The surface covered by this nanobody lies mainly on helices of a thioredoxin from the Polyporaceae, with a little loop at its edges. Valines and prolines give it nonpolar patches, while asparagines and glutamates offer partners for hydrogen bonds.

Target sequence: MVVKAISGIEEYHSIINSDKVVLVEFWAQWCGPCRVMSPVFENMSNGTNGIQFFKVNIDDEDAISGEIGVRSIPMFVAFQHGRKIDQFIGASPPGLETLIHKVKASA

Starting nanobody: QVQLQESGGGLVQAGGSLRLSCKASGISFDDTLRTWYRQAPGKERELVALILGEDLPDTVDSVKGRFTISRDNVQNTVYLEMNNLKPEDTAVYYCNAFDLDSLASYWGQGTQVTVSS

Structure prediction before any mutation:
Amino acid sequence: MVVKAISGIEEYHSIINSDKVVLVEFWAQWCGPCRVMSPVFENMSNGTNGIQFFKVNIDDEDAISGEIGVRSIPMFVAFQHGRKIDQFIGASPPGLETLIHKVKASA
Amino acid sequence: QVQLQESGGGLVQAGGSLRLSCKASGISFDDTLRTWYRQAPGKERELVALILGEDLPDTVDSVKGRFTISRDNVQNTVYLEMNNLKPEDTAVYYCNAFDLDSLASYWGQGTQVTVSS
């Protein structure tokens, strides 16, 4: 499964309003820890059914970043029906794995 | 055809050491993420260690200071050096390779590690 980049606030709202669990990585090119965590996120998307995986480059998407309140990256947020249901902030592959396992039960 | 083969597992006493190997064929280390996972009986598979490219090794907190991931580019092999082993380290250990270019993920068949008290 390929992690798709979200472009624009209207697409973002459409995606997070899904009946399925949507998991979004917030990242930036200048983010050193994202260099490791983005590939980890991509690899985990291949091994996970029932969750949709997306990414947002915070430098390209000011409106999205402002709406969700990104303070630190990488940041991983799970949505369903337009609501944030859980999140994990930081460069910890086990932390991301825990988030994914928790939200799979909602998928 | 990409293949990953784990080896080096076995039975060891608590406090002992093992070195796991994951030999790859059909892929190179360039632009690949290499990861060790483990799965204990009755538990979910969990991440243990990873290495991206030449110089970005990392391990999870529960094994930090005890386990070390490394690579040998000539042998196309990733290693997991496990020291001061504990009974809770008992699991099947799997290696994974993720190709950043093709976005393909490959798994080995696993090697059993059993740590007796």
């Amino acid at each position: 499964m390929v992690v798709k980049a979200i472009s624009g606030i209207e697409e973002y709202h459409s995606i997070i309003n899904s009946d399925k669990v949507v998991l979004v990585e917030f990242w930036a090119q200048w983010c050193g820890p994202c260099r490791v965590m983005s590939p980890v996120f991509e690899n985990m998307s291949n091994g996970t059914n029932g969750i949709q995986f997306f990414k947002v480059n915070i430098d390209d998407e000011d409106a999205i970043s402002g709406e969700i309140g990104v303070r630190s990256i990488p940041m991983f947020v799970a949505f369903q029906h337009g609501r944030k249901i859980d999140q994990f902030i930081g460069a910890s592959p086990p932390g991301l794995e825990t988030l994914i396992h928790k939200v799979k039960a909602s998928a | 055809q990409v293949q990953l083969q784990e080896s080096g597992g076995g039975l060891v006493q608590a406090g002992g050491s093992l070195r796991l190997s994951c030999k790859a064929s059909g892929i190179s280390f360039d632009d690949t993420l290499r990861t060790w996972y483990r799965q204990a009986p009755g538990k979910e598979r969990e991440l243990v260690a990873l290495i991206l490219g030449e110089d970005l090794p990392d391990t999870v907190d529960s094994v930090k200071g005890r386990f070390t991931i490394s690579r040998d580019n000539v042998q196309n092999t990733v290693y997991l050096e496990m020291n001061n082993l504990k009974p809770e380290d008992t699991a099947v250990y799997y290696c994974n390779a993720f190709d950043l270019d093709s976005l393909a993920s490959y798994w080995g068949q696993g090697t059993q590690v059993t740590v007796s008290s």

Numbering runs sequentially along each chain, with no antibody scheme applied. All structures and binding outcomes here are computed predictions, not measurements.

At the start, the binder's CDR1 places Leu33 against target Pro39 and Val40. In CDR2, Leu52 and Leu56 cover target Val36, and Leu50 meets Pro93. Framework Leu47 and Val60 rest on target Pro93 and Pro94 respectively, with a backbone hydrogen bond linking Leu47 to target Glu97. CDR3 stretches across target Pro39, Glu42, Asn43 and Asn46 and reaches Val2. Each candidate is built from, and compared with, the best design so far, which we call the template. Mutations are always in the binder.

We begin with Gly53Asn and Leu103Phe, which together are predicted to undermine the interaction severely. In the template, Gly53 has no stable contact, while Leu103 lies against target Val2 and Glu42 and makes a backbone hydrogen bond to Asn46. The candidate has no reliable docked position, so its contacts cannot be read. A rigid ring may fit poorly at 103, or CDR2 may need the flexibility of glycine; the pair cannot tell us which.

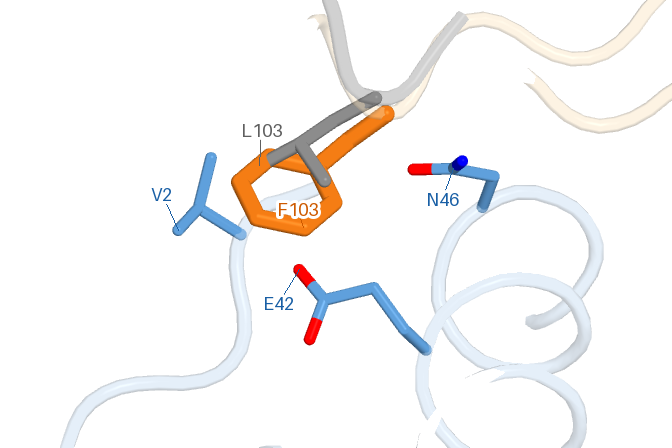
Leu103Phe is overlaid on the template's pose near target Val2, Glu42 and Asn46, with the old side chain gray, the new one orange and target residues blue. Only one of the repeated predictions is pictured each time, with dashes for its possible hydrogen bonds; the text counts only contacts that most of the models share.

With the template as the baseline, Phe98Gly sharply lowers predicted affinity. The CDR3 ring of Phe98 lies on target Glu42 and Asn43, and without it the binding mode becomes uncertain. Glycine removes the whole side chain and loosens the backbone, and either could be costly. Notice that polar residues have carbon atoms too, on which a ring can rest.

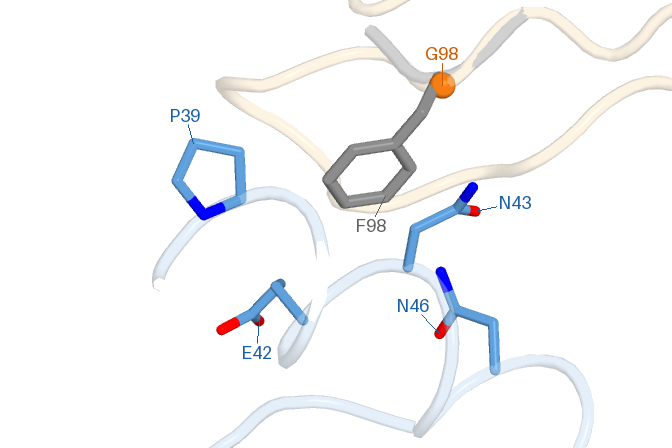
Phe98Gly is overlaid on the template's pose beside target Pro39, Glu42, Asn43 and Asn46.

With Asn96Ser, the modelled complex seems far more loosely bound. Binder Asn96 hydrogen bonds to target Asn43, whereas the serine candidate cannot be placed with confidence. Serine is also polar, but it is shorter and probably cannot stand in for an amide that both donates and accepts hydrogen bonds at this distance.

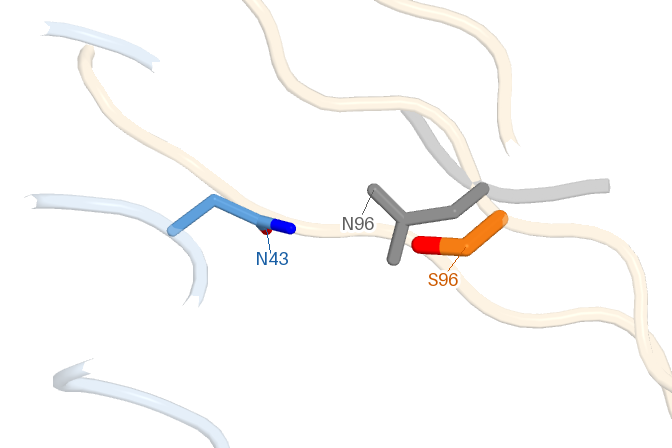
Asn96Ser is shown with target Asn43.

With Arg34Met and Ser105Asp in place, the binder is expected to hold the target much less well. Arg34, in CDR1, has no lasting contact, but Ser105 in CDR3 hydrogen bonds to target Asn43. No dependable pose emerges for the pair. Aspartate replaces a neutral hydroxyl with a charge that is costly to bury and cannot donate a hydrogen bond, making it a plausible, though unisolated, cause.

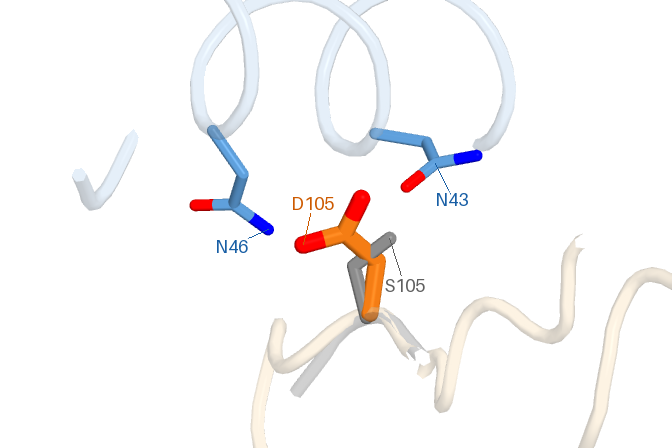
Ser105Asp is overlaid on the template's pose near target Asn43 and Asn46.

Leu50Ile weakens predicted binding, plainly but less drastically. Leu50 sits against target Pro93, and the isoleucine candidate's placement is uncertain. The two side chains are isomers, so the difference is probably one of shape: isoleucine branches next to the backbone and may present its carbons less well to the proline ring.

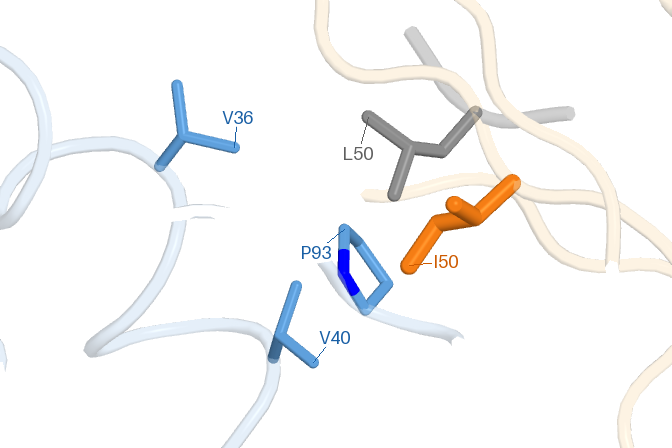
Leu50Ile is shown among target Val36, Val40 and Pro93.

The computed effect of Leu50Phe with Leu100Ile is strongly detrimental. Both leucines cover target prolines, Pro93 for position 50 and Pro39 for position 100 in CDR3, and the candidate has no trustworthy pose. Keeping both side chains hydrophobic is evidently not enough, though either change could be responsible. The template is still the starting design.

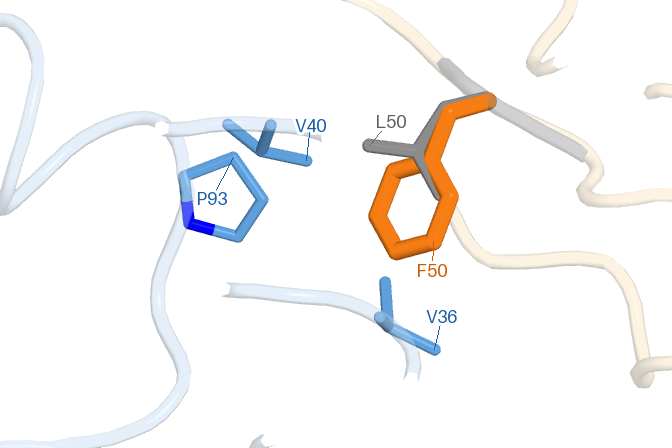
Leu50Phe is overlaid on the template's pose near target Val36, Val40 and Pro93.

Due to Ser105Thr, the modelled interaction is greatly reinforced. Serine hydrogen bonds to target Asn43; threonine keeps that bond, adds one to Asn46 and also nestles against Asn46. Its extra methyl group probably supplies packing surface while holding the hydroxyl in a useful orientation. This candidate becomes the template, and in it the binder's Phe98 also rests on target Pro39.

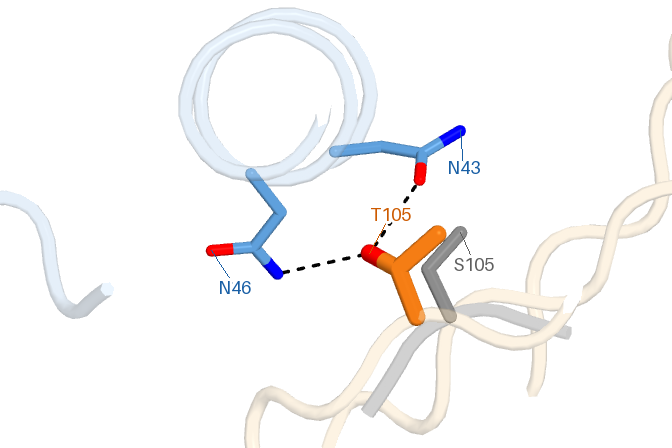
Ser105Thr is shown with target Asn43 and Asn46.

Measured against this template's prediction, Phe98Trp greatly reduces expected affinity. Phenylalanine spans target Pro39, Glu42 and Asn43, but the tryptophan candidate finds no convincing position. Aromatic character alone does not suffice, and the larger indole may crowd the helix.

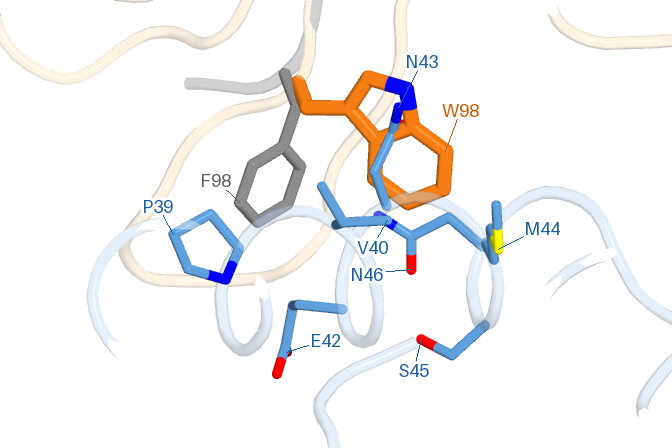
Phe98Trp is overlaid on the template's pose beside target Pro39, Val40 and Glu42 through Asn46.

With Phe98Asn, the complex looks much looser in the prediction. The ring's contacts with target Pro39, Glu42 and Asn43 give way to an unresolved binding mode. An amide might seem a natural partner for this partly polar patch, but it presumably cannot replace a broad, flat packing surface.

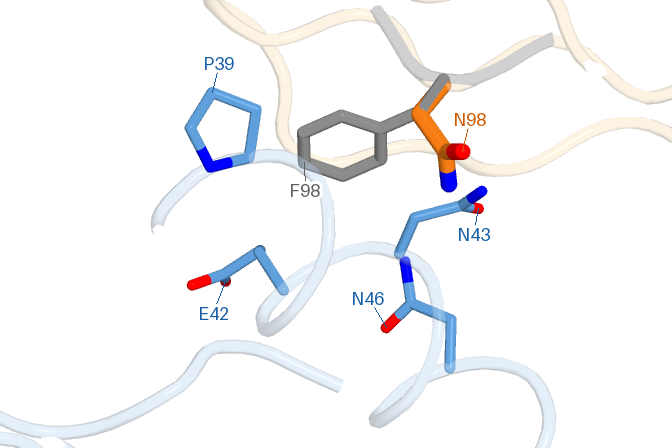
Phe98Asn is overlaid on the template's pose near target Pro39, Glu42, Asn43 and Asn46.

Carrying Phe98Ser and Leu103Tyr, the binder is predicted to bind far worse. The template has its ring at 98, and Leu103 touches target Val2 and bonds through the backbone to Asn46; none of these contacts can be assessed in the poorly placed candidate. Given the single mutations at 98, serine could account for the loss, so we learn little about tyrosine at 103.

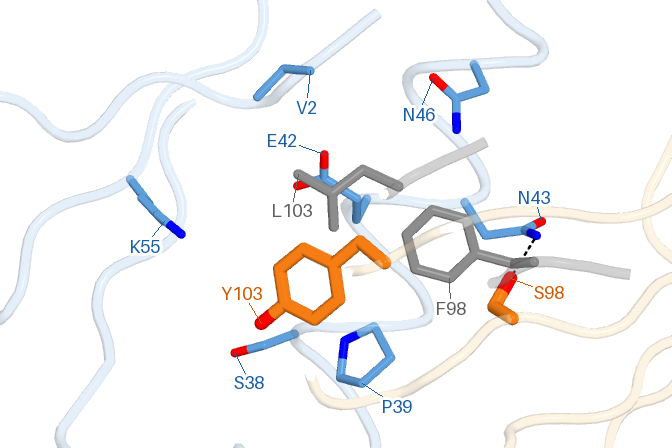
Leu103Tyr and Phe98Ser are shown with target residues including Val2, Pro39, Glu42, Asn43 and Asn46.

Arg34Met and Asp58Ile together strengthen predicted binding. Position 34 makes no regular contact as either residue. In CDR2, Asp58 has none either, but Ile58 settles on target Pro93, while elsewhere binder Leu103 loses touch with target Val2. Trading a charge for a hydrocarbon beside a proline is the likelier source of the gain, although the mutations are not separated. Both enter the template. Since Met34 is tolerated here, suspicion for its earlier poor showing falls more heavily on Asp105.

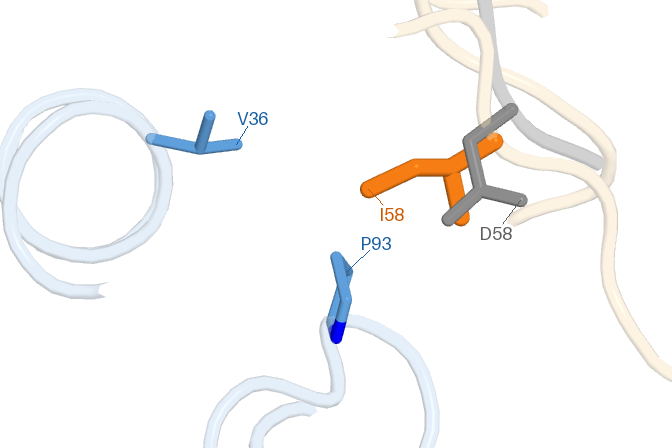
Asp58Ile is shown near target Val36 and Pro93.

The expected effect of Leu33Met, Leu50Ile and Leu103Thr on affinity is detrimental. Met33 keeps the leucine's contacts with target Pro39 and Val40 and adds Asn43. Ile50 still meets target Pro93, and Thr103 retains the backbone bond to Asn46 while gaining contact with Glu42. These contacts do not explain the decline. Leu50Ile is unfavorable alone and may be so again, a reminder that touching more residues need not mean fitting better.

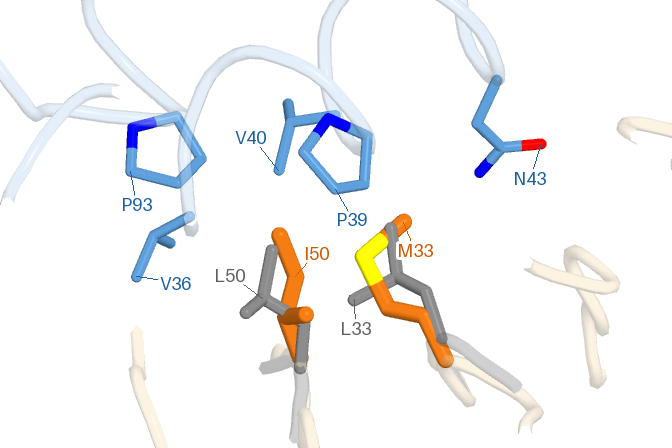
Leu33Met and Leu50Ile are shown with target Val36, Pro39, Val40, Asn43 and Pro93.

Under Ile58Thr and Phe98Leu, the predicted interaction is badly undermined. Threonine puts a hydroxyl into the side chain that covers target Pro93, and leucine removes the flat face lying on Pro39, Glu42 and Asn43. The candidate's docking is unreliable. The result fits a preference for phenylalanine at 98, but position 58 may share the blame.

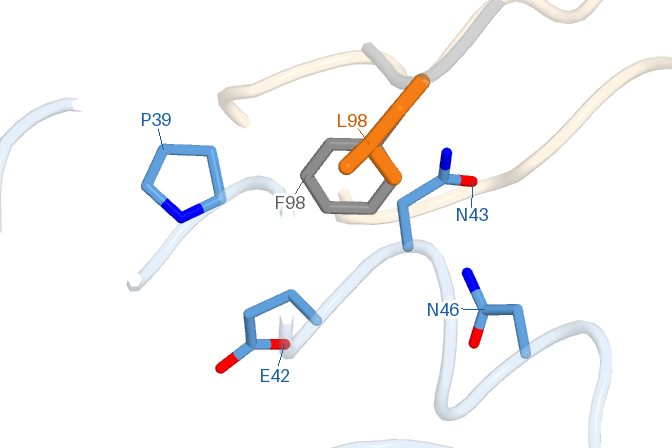
Phe98Leu is overlaid on the template's pose beside target Pro39, Glu42, Asn43 and Asn46.

Relative to the template, Ile58Lys, Phe98Asn and Leu103Pro lower computed affinity steeply, and no clear pose remains. Phe98Asn is already very unfavorable alone. In addition, lysine brings a charge to the contact with target Pro93, and proline constrains the backbone where residue 103 bonds to target Asn46. The cost of these two cannot be separated out.

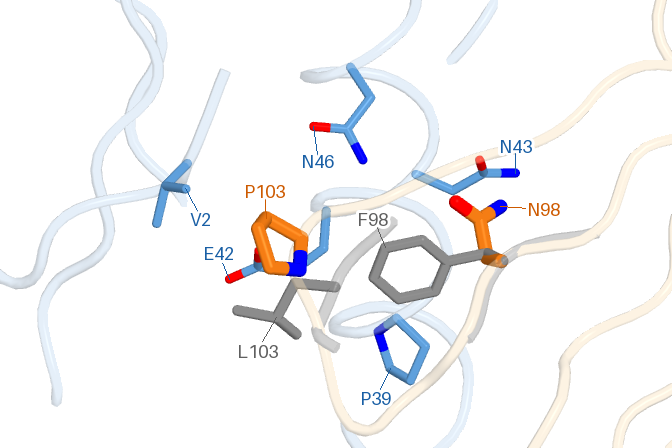
Phe98Asn and Leu103Pro are overlaid on the template's pose near target Val2, Pro39, Glu42, Asn43 and Asn46.

With Leu33Phe and Ile58Phe, the modelled complex appears much less tightly held. In the template, Leu33 fits against target Pro39 and Val40, and Ile58 against Pro93. With rings at both positions the binder has no well-defined placement. One or both sites may lack room for a bulky, rigid side chain.

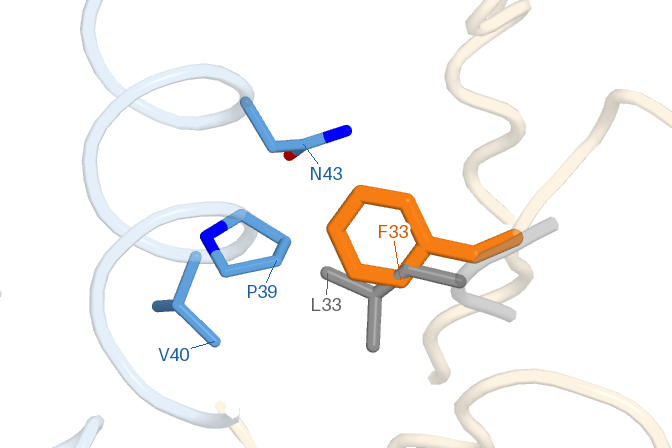
Leu33Phe is shown with target Pro39, Val40 and Asn43.

With Asp55Tyr, Leu100Tyr and Leu103His in place, the binder is predicted to bind better. Position 55, in CDR2, has no consistent contact before or after, and Tyr100 covers target Pro39 as leucine does. His103 keeps the backbone bond to target Asn46, lies against Met1, Val2 and Glu42, hydrogen bonds to Glu42, and forms a backbone-to-backbone bond with Met1. A compact ring that can both pack and donate a hydrogen bond seems suited to this mixed corner, though no candidate isolates it.

The other side of the interface adjusts as well: binder Leu47 gains contact with target Pro93 and Pro94, and Leu52 with Pro93, while Ile58 leaves Pro93 and rests on Pro94. All three mutations are carried forward.

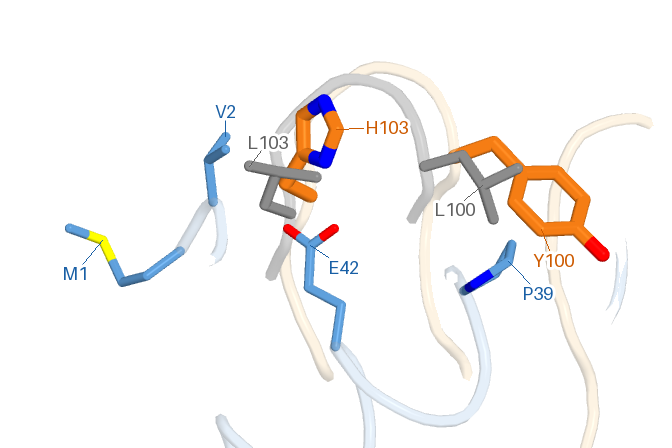
Leu103His and Leu100Tyr are shown with target Met1, Val2, Pro39 and Glu42.

Gly53His and Ala104Thr weaken modelled binding. Gly53 only grazes target Val36, and histidine makes no persistent contact; position 104 merely brushes target Asn46 as either residue. Meanwhile binder Leu52 loses target Pro93, and Ile58 shifts from Pro94 back to Pro93. Replacing the glycine may reshape CDR2, but the threonine could also contribute. Neither is kept.

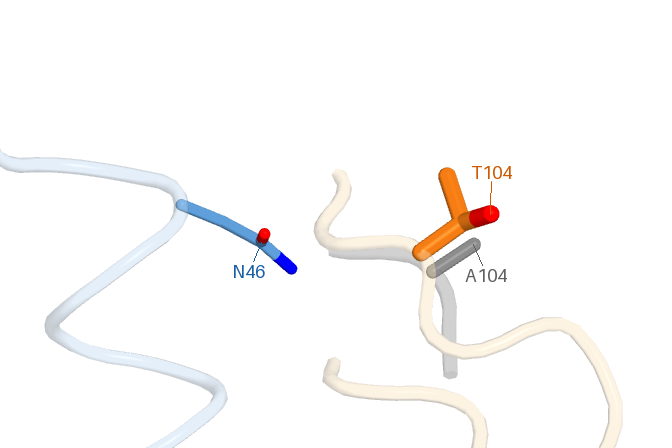
Ala104Thr is shown beside target Asn46.

The best design overall therefore carries Arg34Met, Asp55Tyr, Asp58Ile, Leu100Tyr, Leu103His and Ser105Thr. It is predicted to bind far better than the start, with a confidently modelled interface.

Final nanobody: QVQLQESGGGLVQAGGSLRLSCKASGISFDDTLMTWYRQAPGKERELVALILGEYLPITVDSVKGRFTISRDNVQNTVYLEMNNLKPEDTAVYYCNAFDYDSHATYWGQGTQVTVSS

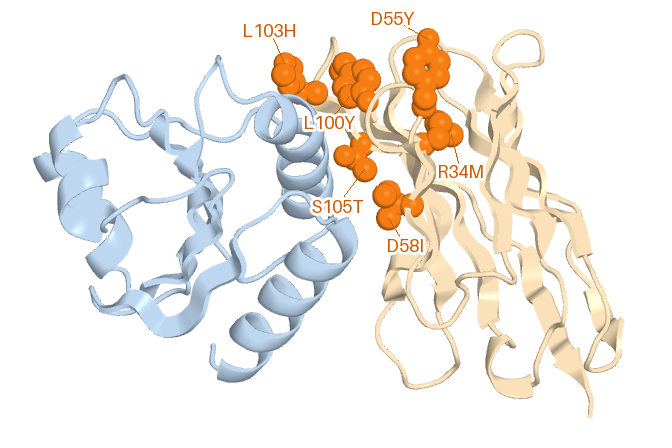
The whole final complex is shown with the target pale blue, the binder pale orange and the side chains that differ from the start as orange spheres.

What does this target want? The predictions favor aliphatic side chains over its nonpolar patches: binder Leu33 on Pro39 and Val40, Leu52 and its neighbors around Val36, and Leu47, Leu50, Ile58 and Val60 around Pro93 and Pro94. Along the partly polar helix face, they favor phenylalanine at binder position 98, with Asn96 bonding to target Asn43 and Thr105 bridging Asn43 and Asn46. Histidine at 103, reaching target Glu42 and the amino terminus, and tyrosine at 100, over Pro39, are favored as part of a combination.

The clearest things to avoid, in these predictions, are replacing Phe98, shortening Asn96 to serine and exchanging Leu50 for isoleucine. Evidence from combined mutations also counsels caution about a negative charge at 105, bulky rings at 33, 50 or 58, and the loss of Gly53.